The target was a tail protein with the sequence: MIFSDILNFMDGEAVKLGLPIYFGDNYTVNEMVNDISGMFLTFDIPDGGMSKLPPATRKYNVVLQCLDKSYYMEDNAAELDTLVRTDLALNKLMSTFVCHFEVDGLIFRKVQNIYDSKKSGWQVTFSVSDDLLNYG

The starting antibody Fv, numbered sequentially along each chain, was: VH: QVQLVQSGAEVKKPGASVKVSCKASGYNVTDYALHWVRQAPGQGLEWMGYIRPYSDSTKYNEKFKGKATMTSDTSASTAYMELSSLRSDDTAVYYCARMDYGTSDSSTYWGQGTTVTVSS VL: DIVMTQSPSTLSASVGDRVTITCKASQSISGWLAWYQQKPGKAPKLLISDASRLASGVPSRFSGSGSGTEFTLTISSLQPDDFATYFCQQYDKAPPTFGQGTKLEIK

The structures and binding effects described here, however plausible, were computed rather than measured.

The first mutant carried heavy Y50V, replacing a CDR-H2 tyrosine that rested against target V15. The swap was expected to weaken binding severely. No reliable complex emerged, suggesting that a short, branched valine could not cover this hydrophobic spot as the ring had. The starting design remained the parent sequence, the best so far and the basis for further swaps.

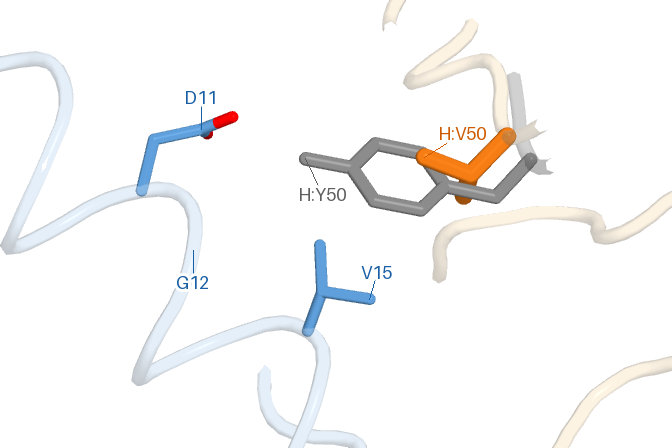
Heavy Y50V is shown near target D11, G12 and V15, with the old side chain gray, the new one orange and target residues blue. Each close-up shows one of several predicted models, with close polar atoms joined by dashes; the text counts only contacts that most of the models share.

Heavy Y54K replaced another CDR-H2 tyrosine, which only grazed target M32. The variant's predicted affinity decreased sharply, and its placement became uncertain. So faint a contact did not explain the loss, although a charged lysine may have been poorly suited to the nonpolar surface nearby.

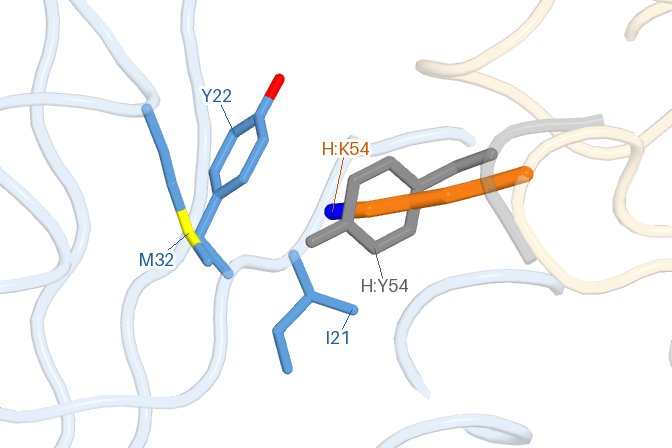
Heavy Y54K is shown near target I21, Y22 and M32.

The next mutant combined heavy T30N, heavy Y101L and light R53S. Heavy T30 had no stable contact, heavy Y101 in CDR-H3 hydrogen-bonded through its backbone to target L17 and K92, and light R53 lay near the like charge of target K92. Modelled binding was roughly preserved, and the parent sequence was kept. The leucine brushed target K16 and L17, the serine made no lasting contact, and heavy Y54 settled against target Y22 and M32. Heavy G102 switched its backbone bond from target L17 to K92, while heavy R52 left target V15. These gains and losses may have cancelled out.

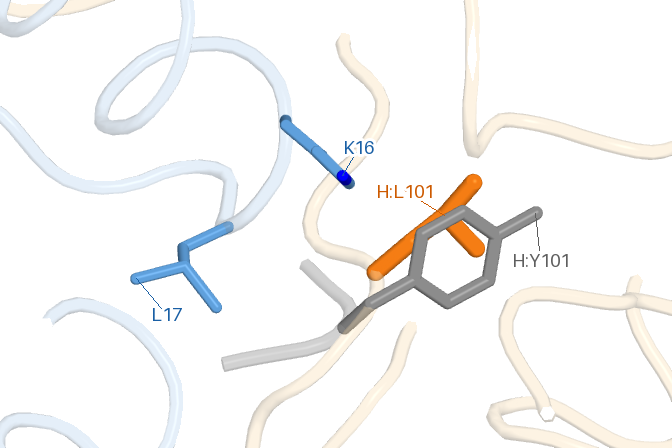
Heavy Y101L is shown beside target K16 and L17.

Heavy V29I, heavy S55F and light D92N came together. Neither heavy residue had steadily engaged the target, whereas light D92 in CDR-L3 held target K16 through a salt bridge and a backbone hydrogen bond. The combination was expected to improve binding and became the parent sequence. In CDR-H2, heavy F55 now lay against target D11, heavy S57 hydrogen-bonded to that aspartate, and heavy Y54 met target Y22. Light N92 kept only the backbone bond. Closer CDR-H2 packing plausibly outweighed the lost salt bridge, though no swap was isolated.

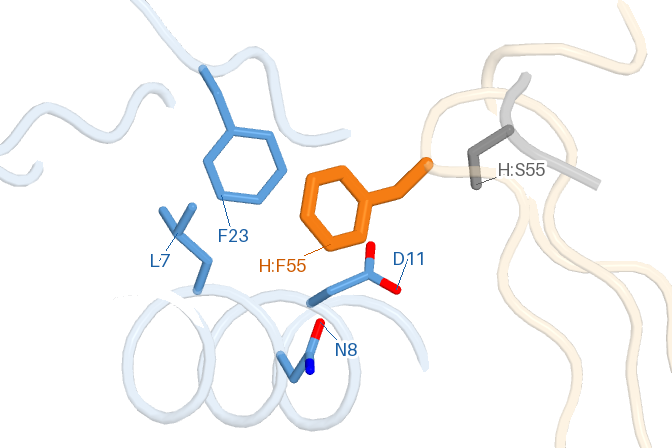
Heavy S55F is shown near target L7, N8, D11 and F23, with the old binder superposed on the new pose.

Heavy Y32F, heavy R52A and light Y91T followed. Heavy Y32 in CDR-H1 contacted target G18, P20 and I36, and light Y91 grazed target K16. Heavy R52 in CDR-H2 formed a salt bridge with target D11, leaned on target V15 and bonded to the backbone of target I21. Predicted affinity fell steeply, leaving no dependable binding mode. Removing the arginine's polar contacts was a likely cause, but the other swaps could have contributed.

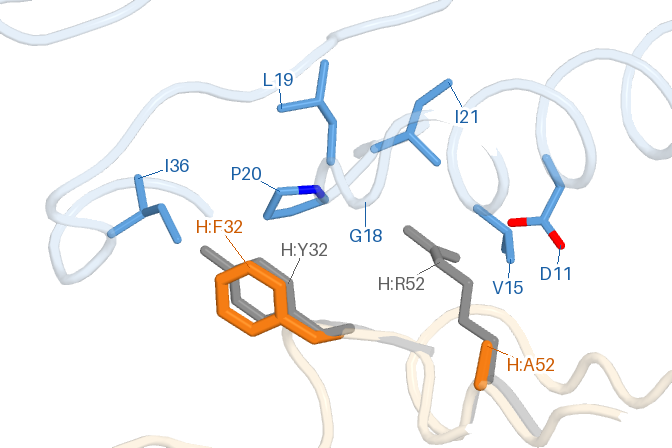
Heavy R52A and Y32F are overlaid on the parent pose near target D11, V15, P20 and I36.

Heavy R52M changed only the arginine that engaged target D11, V15 and I21. Computed binding was greatly diminished, and the antibody could not be placed reliably. Methionine offers a long, flexible chain but no side-chain hydrogen-bond donor, so this position appeared to need a polar partner for target D11.

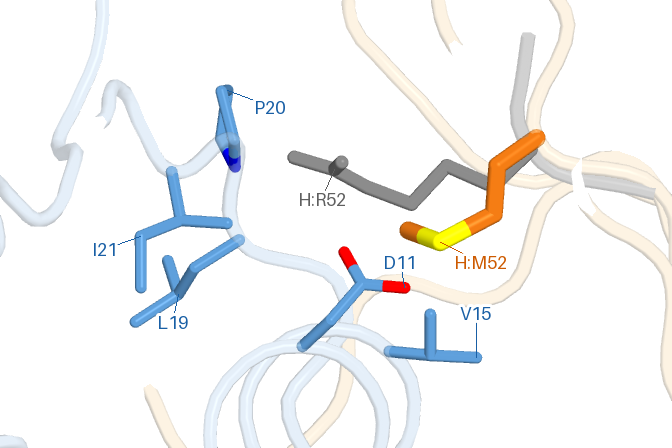
Heavy R52M is overlaid on the parent pose near target D11, V15 and I21.

Heavy F55I exchanged the ring lying against target D11 for a branched aliphatic group. It was expected to leave binding about as it was, and was not adopted. Isoleucine scarcely reached target D11 and heavy S57 lost its bond there, while heavy D31 gained contact with target I36. Another sizeable hydrophobic residue thus seemed tolerable in this background.

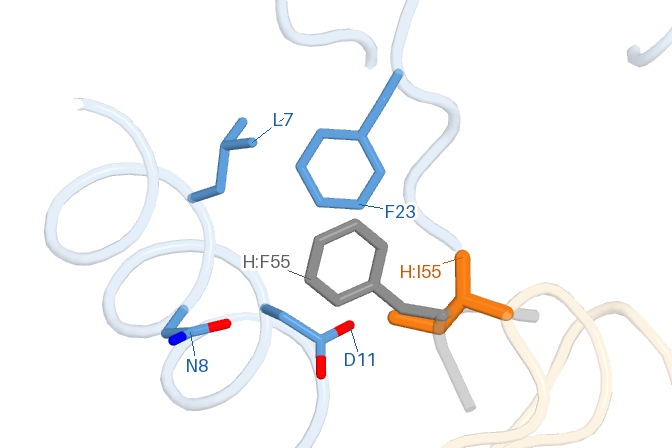
Heavy F55I is shown near target L7, N8, D11 and F23.

Heavy Y32F, Y50I and S104G altered all three heavy-chain CDRs. Heavy Y32 had touched target G18, P20 and I36, heavy Y50 target V15, and heavy S104 target R85. The variant's predicted affinity dropped markedly, with no trustworthy pose. The result echoed heavy Y50V, again suggesting that a branched side chain could not stand in for that ring, although the accompanying swaps left the cause open.

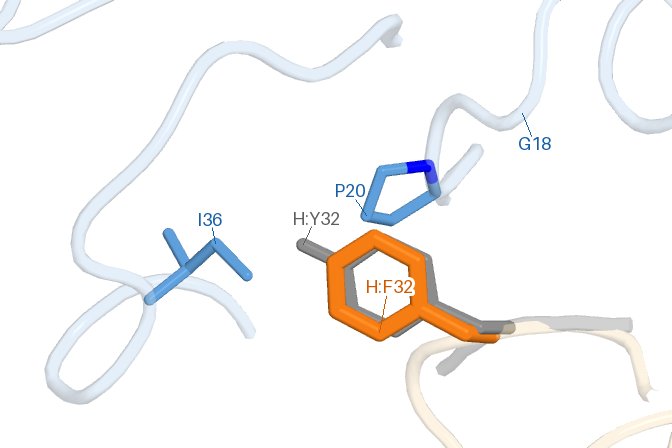
Heavy Y32F is overlaid on the parent pose near target G18, P20 and I36.

Another mutant joined heavy D31W, heavy Y50I and light N92D. Heavy D31 touched target P20 and hydrogen-bonded to target Y22, heavy Y50 covered target V15, and the light N92 backbone bonded to target K16. Modelled binding was severely diminished, and no interface could be assigned with confidence. Losing heavy Y50 may have been enough, but tryptophan also put a bulky ring where a small hydrogen-bond acceptor had been.

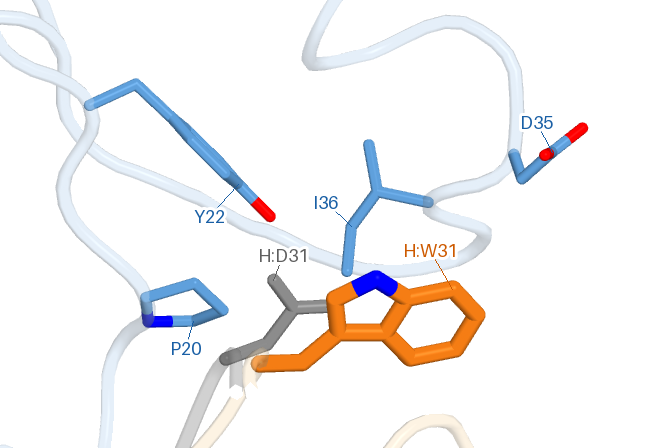
Heavy D31W is overlaid on the parent pose near target P20, Y22, D35 and I36.

Heavy Y32L, heavy D100Y and light R53K were then combined. Heavy Y32 lay on target G18, P20 and I36, heavy D100 skimmed target L17 and G18, and light R53 sat near target K92. The swaps were expected to weaken binding greatly, and gave no convincing complex. Leucine may have fitted the target proline less well than a ring, or the new tyrosine may have crowded that loop. Lysine, meanwhile, retained the positive charge.

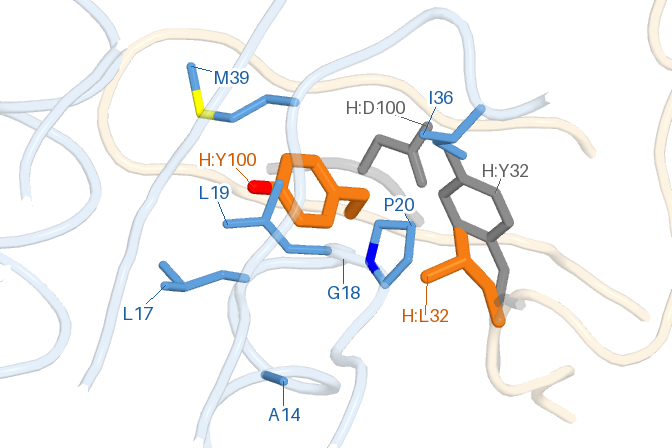
Heavy Y32L and D100Y are overlaid on the parent pose near target L17, G18, P20 and I36.

Heavy R52Q put a neutral amide in place of the arginine contacting target D11, V15 and I21. Predicted affinity decreased drastically, and the pose was unresolved. Glutamine can donate hydrogen bonds, so polarity alone was apparently insufficient, and the placement of the donor probably mattered too.

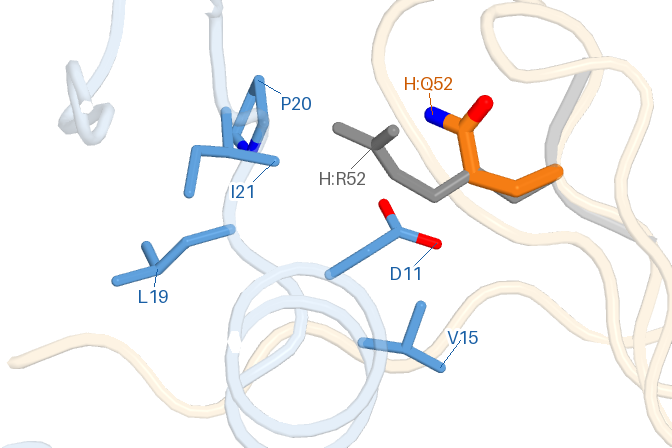
Heavy R52Q is overlaid on the parent pose near target D11, V15 and I21.

The next mutant carried heavy T103N, heavy T108V and light P96Y. Of the old residues, only heavy T103 in CDR-H3 had a steady contact, against target M39. Computed binding was enhanced, and all three swaps entered the parent sequence. Light Y96 reached target K16, heavy N103 lightly touched target L17 and L19, and heavy F55 gained target F43. Contacts lapsed between heavy D31 and target P20, heavy R52 and target V15, and heavy Y101 and target L17. A tyrosine ring suits the aliphatic stem of a lysine and may have helped, but its share was not separated.

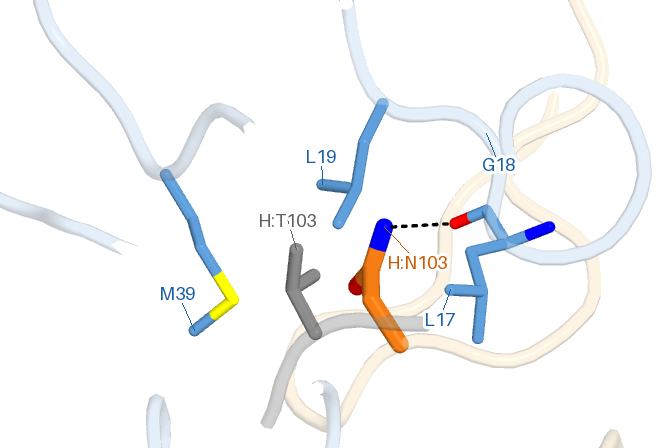
Heavy T103N is shown near target L17, G18, L19 and M39.

Heavy S57Y enlarged the CDR-H2 serine that hydrogen-bonded to target D11. This swap was expected to weaken binding. Tyrosine made only glancing contact with that aspartate, while heavy R52 pressed against it and lost a bond to the target L19 backbone. The short serine probably held its hydroxyl at a distance that tyrosine could not reproduce.

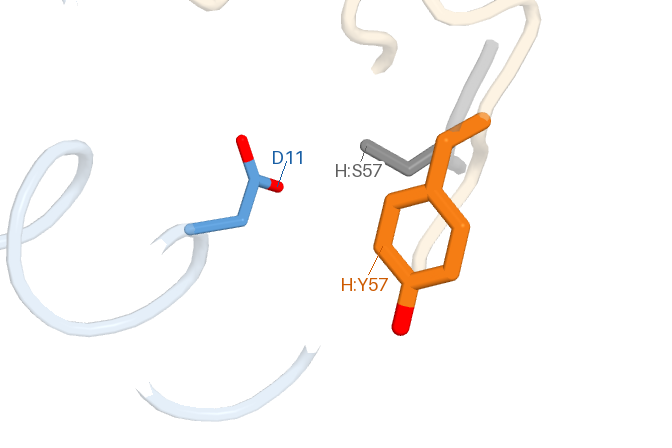
Heavy S57Y is shown beside target D11.

Heavy F55S, light N92D and light Y96P restored three starting residues. Heavy F55 had been nestled against target D11, I21 and F43, and both light residues contacted target K16. The variant's predicted affinity decreased greatly. Neither serine nor proline held a stable contact, and heavy Y54 came away from target I21 and Y22. Light D92 kept its backbone bond and formed a salt bridge with target K92. That bridge and added contacts from heavy Y32 and R52 apparently could not make up for the lost aromatic packing.

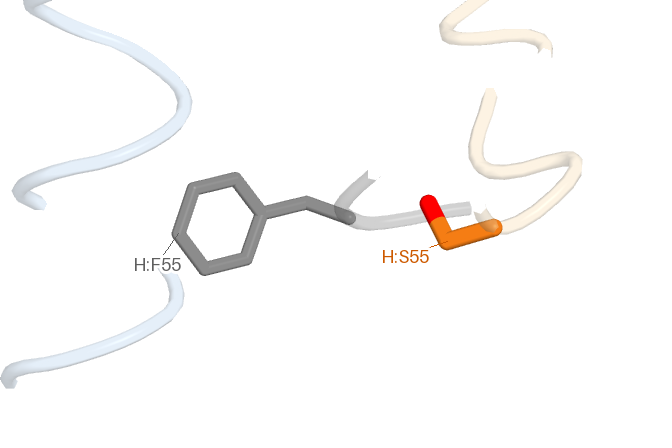
Heavy F55S is shown with the old binder superposed on the new pose and no target residue near enough to draw.

Heavy R52Y replaced the arginine, which in this parent sequence paired with target D11 and bonded to the target L19 backbone. Modelled binding was strongly diminished, without a credible bound arrangement. A rigid ring probably could neither fit the space nor direct its hydroxyl toward the same partners.

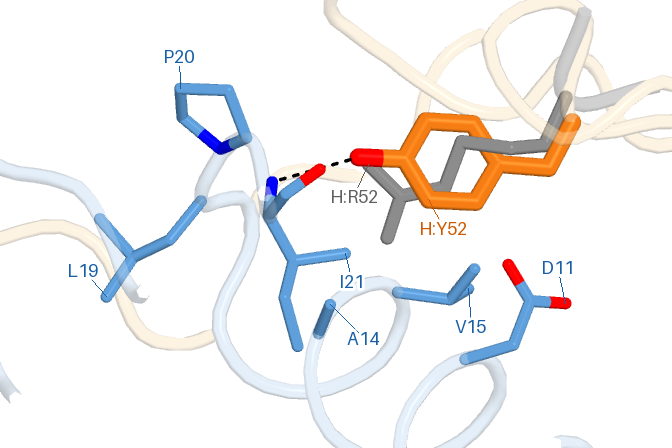
Heavy R52Y is shown near target D11, V15, L19 and I21.

Heavy R52N shortened the same side chain that engaged target D11 and L19. The swap was expected to improve binding and was carried into the parent sequence. Asparagine hydrogen-bonded to target D11 and sat against target V15. Light N92 added a bond to target K16, although heavy Y54 lost target I21 and heavy S104 lost target R85. The salt bridge was therefore dispensable in the model, perhaps because a compact amide served both neighbouring target residues at once. Glutamine may have been too long, but it had been tried in an earlier background.

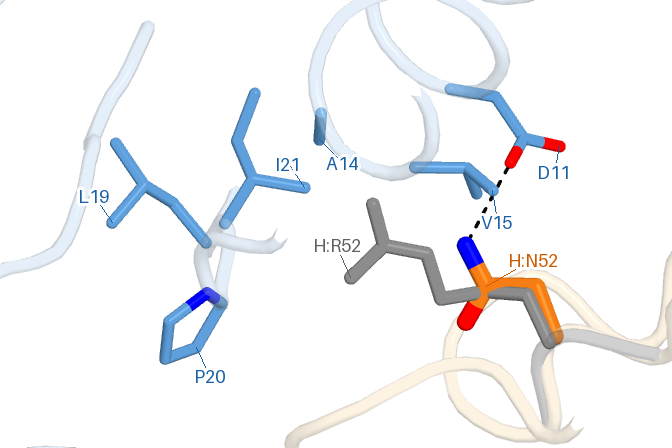
Heavy R52N is shown near target D11, V15, L19 and I21.

Heavy N52R, D100N and N103T were made together. Heavy N52 contacted target D11 and V15, heavy D100 grazed target G18, and heavy N103 now bonded to the target M39 backbone. Predicted affinity decreased, and the parent sequence was retained. Arginine recovered its links to target D11 and L19, heavy N100 brushed target L17 through L19, and threonine rested on target M39, while light N92 lost its added bond to target K16. The decline was consistent with a preference for heavy N52, though the CDR-H3 swaps may have contributed.

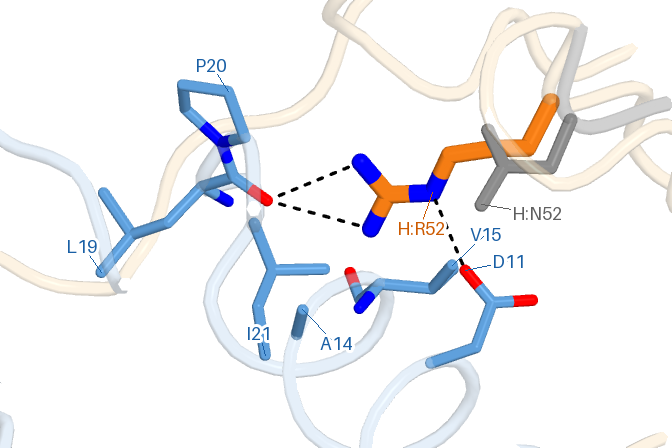
Heavy N52R is shown near target D11, V15, L19 and I21.

The best design overall carried heavy V29I, R52N, S55F, T103N and T108V with light D92N and P96Y. It had a confidently modelled interface and was predicted to bind far better than the starting antibody.

Its sequence was: VH: QVQLVQSGAEVKKPGASVKVSCKASGYNITDYALHWVRQAPGQGLEWMGYINPYFDSTKYNEKFKGKATMTSDTSASTAYMELSSLRSDDTAVYYCARMDYGNSDSSVYWGQGTTVTVSS VL: DIVMTQSPSTLSASVGDRVTITCKASQSISGWLAWYQQKPGKAPKLLISDASRLASGVPSRFSGSGSGTEFTLTISSLQPDDFATYFCQQYNKAPYTFGQGTKLEIK

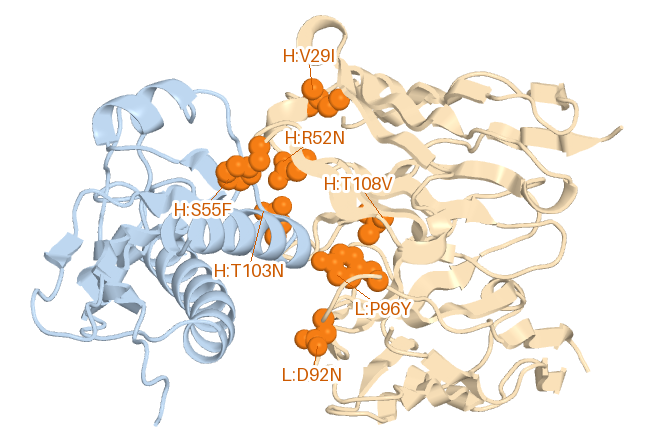
The final complex is shown with the target pale blue, the binder pale orange and side chains differing from the start as orange spheres.

Taken together, the predictions favored an interface built around CDR-H2, with small polar residues set among large rings. Heavy N52 and S57 hydrogen-bonded to target D11, heavy Y50 covered target V15, and heavy Y54 lay against target Y22 and M32. Heavy F55 reached target D11, I21 and F43, and isoleucine had been tolerated at that position in an earlier parent sequence.

Around this core, the favored design kept heavy D31 bonded to target Y22 and heavy Y32 against target P20, while heavy G102 and N103 bonded to the backbone of target L17 and M39. Light W32, D50 and N92 met the target lysines K16 and K92 with a ring, an acid and an amide, although the first two were never varied. Light Y96 accompanied a predicted gain but was not among the final steady contacts.

The predictions disfavored short, branched residues at heavy 50, lysine at heavy 54, tyrosine at heavy 57, and methionine, glutamine or tyrosine at heavy 52. Swaps at heavy 31 and 32 fared poorly but were only tried in combination. Overall, they favored aromatic packing and well-placed hydrogen bonds over additional salt bridges.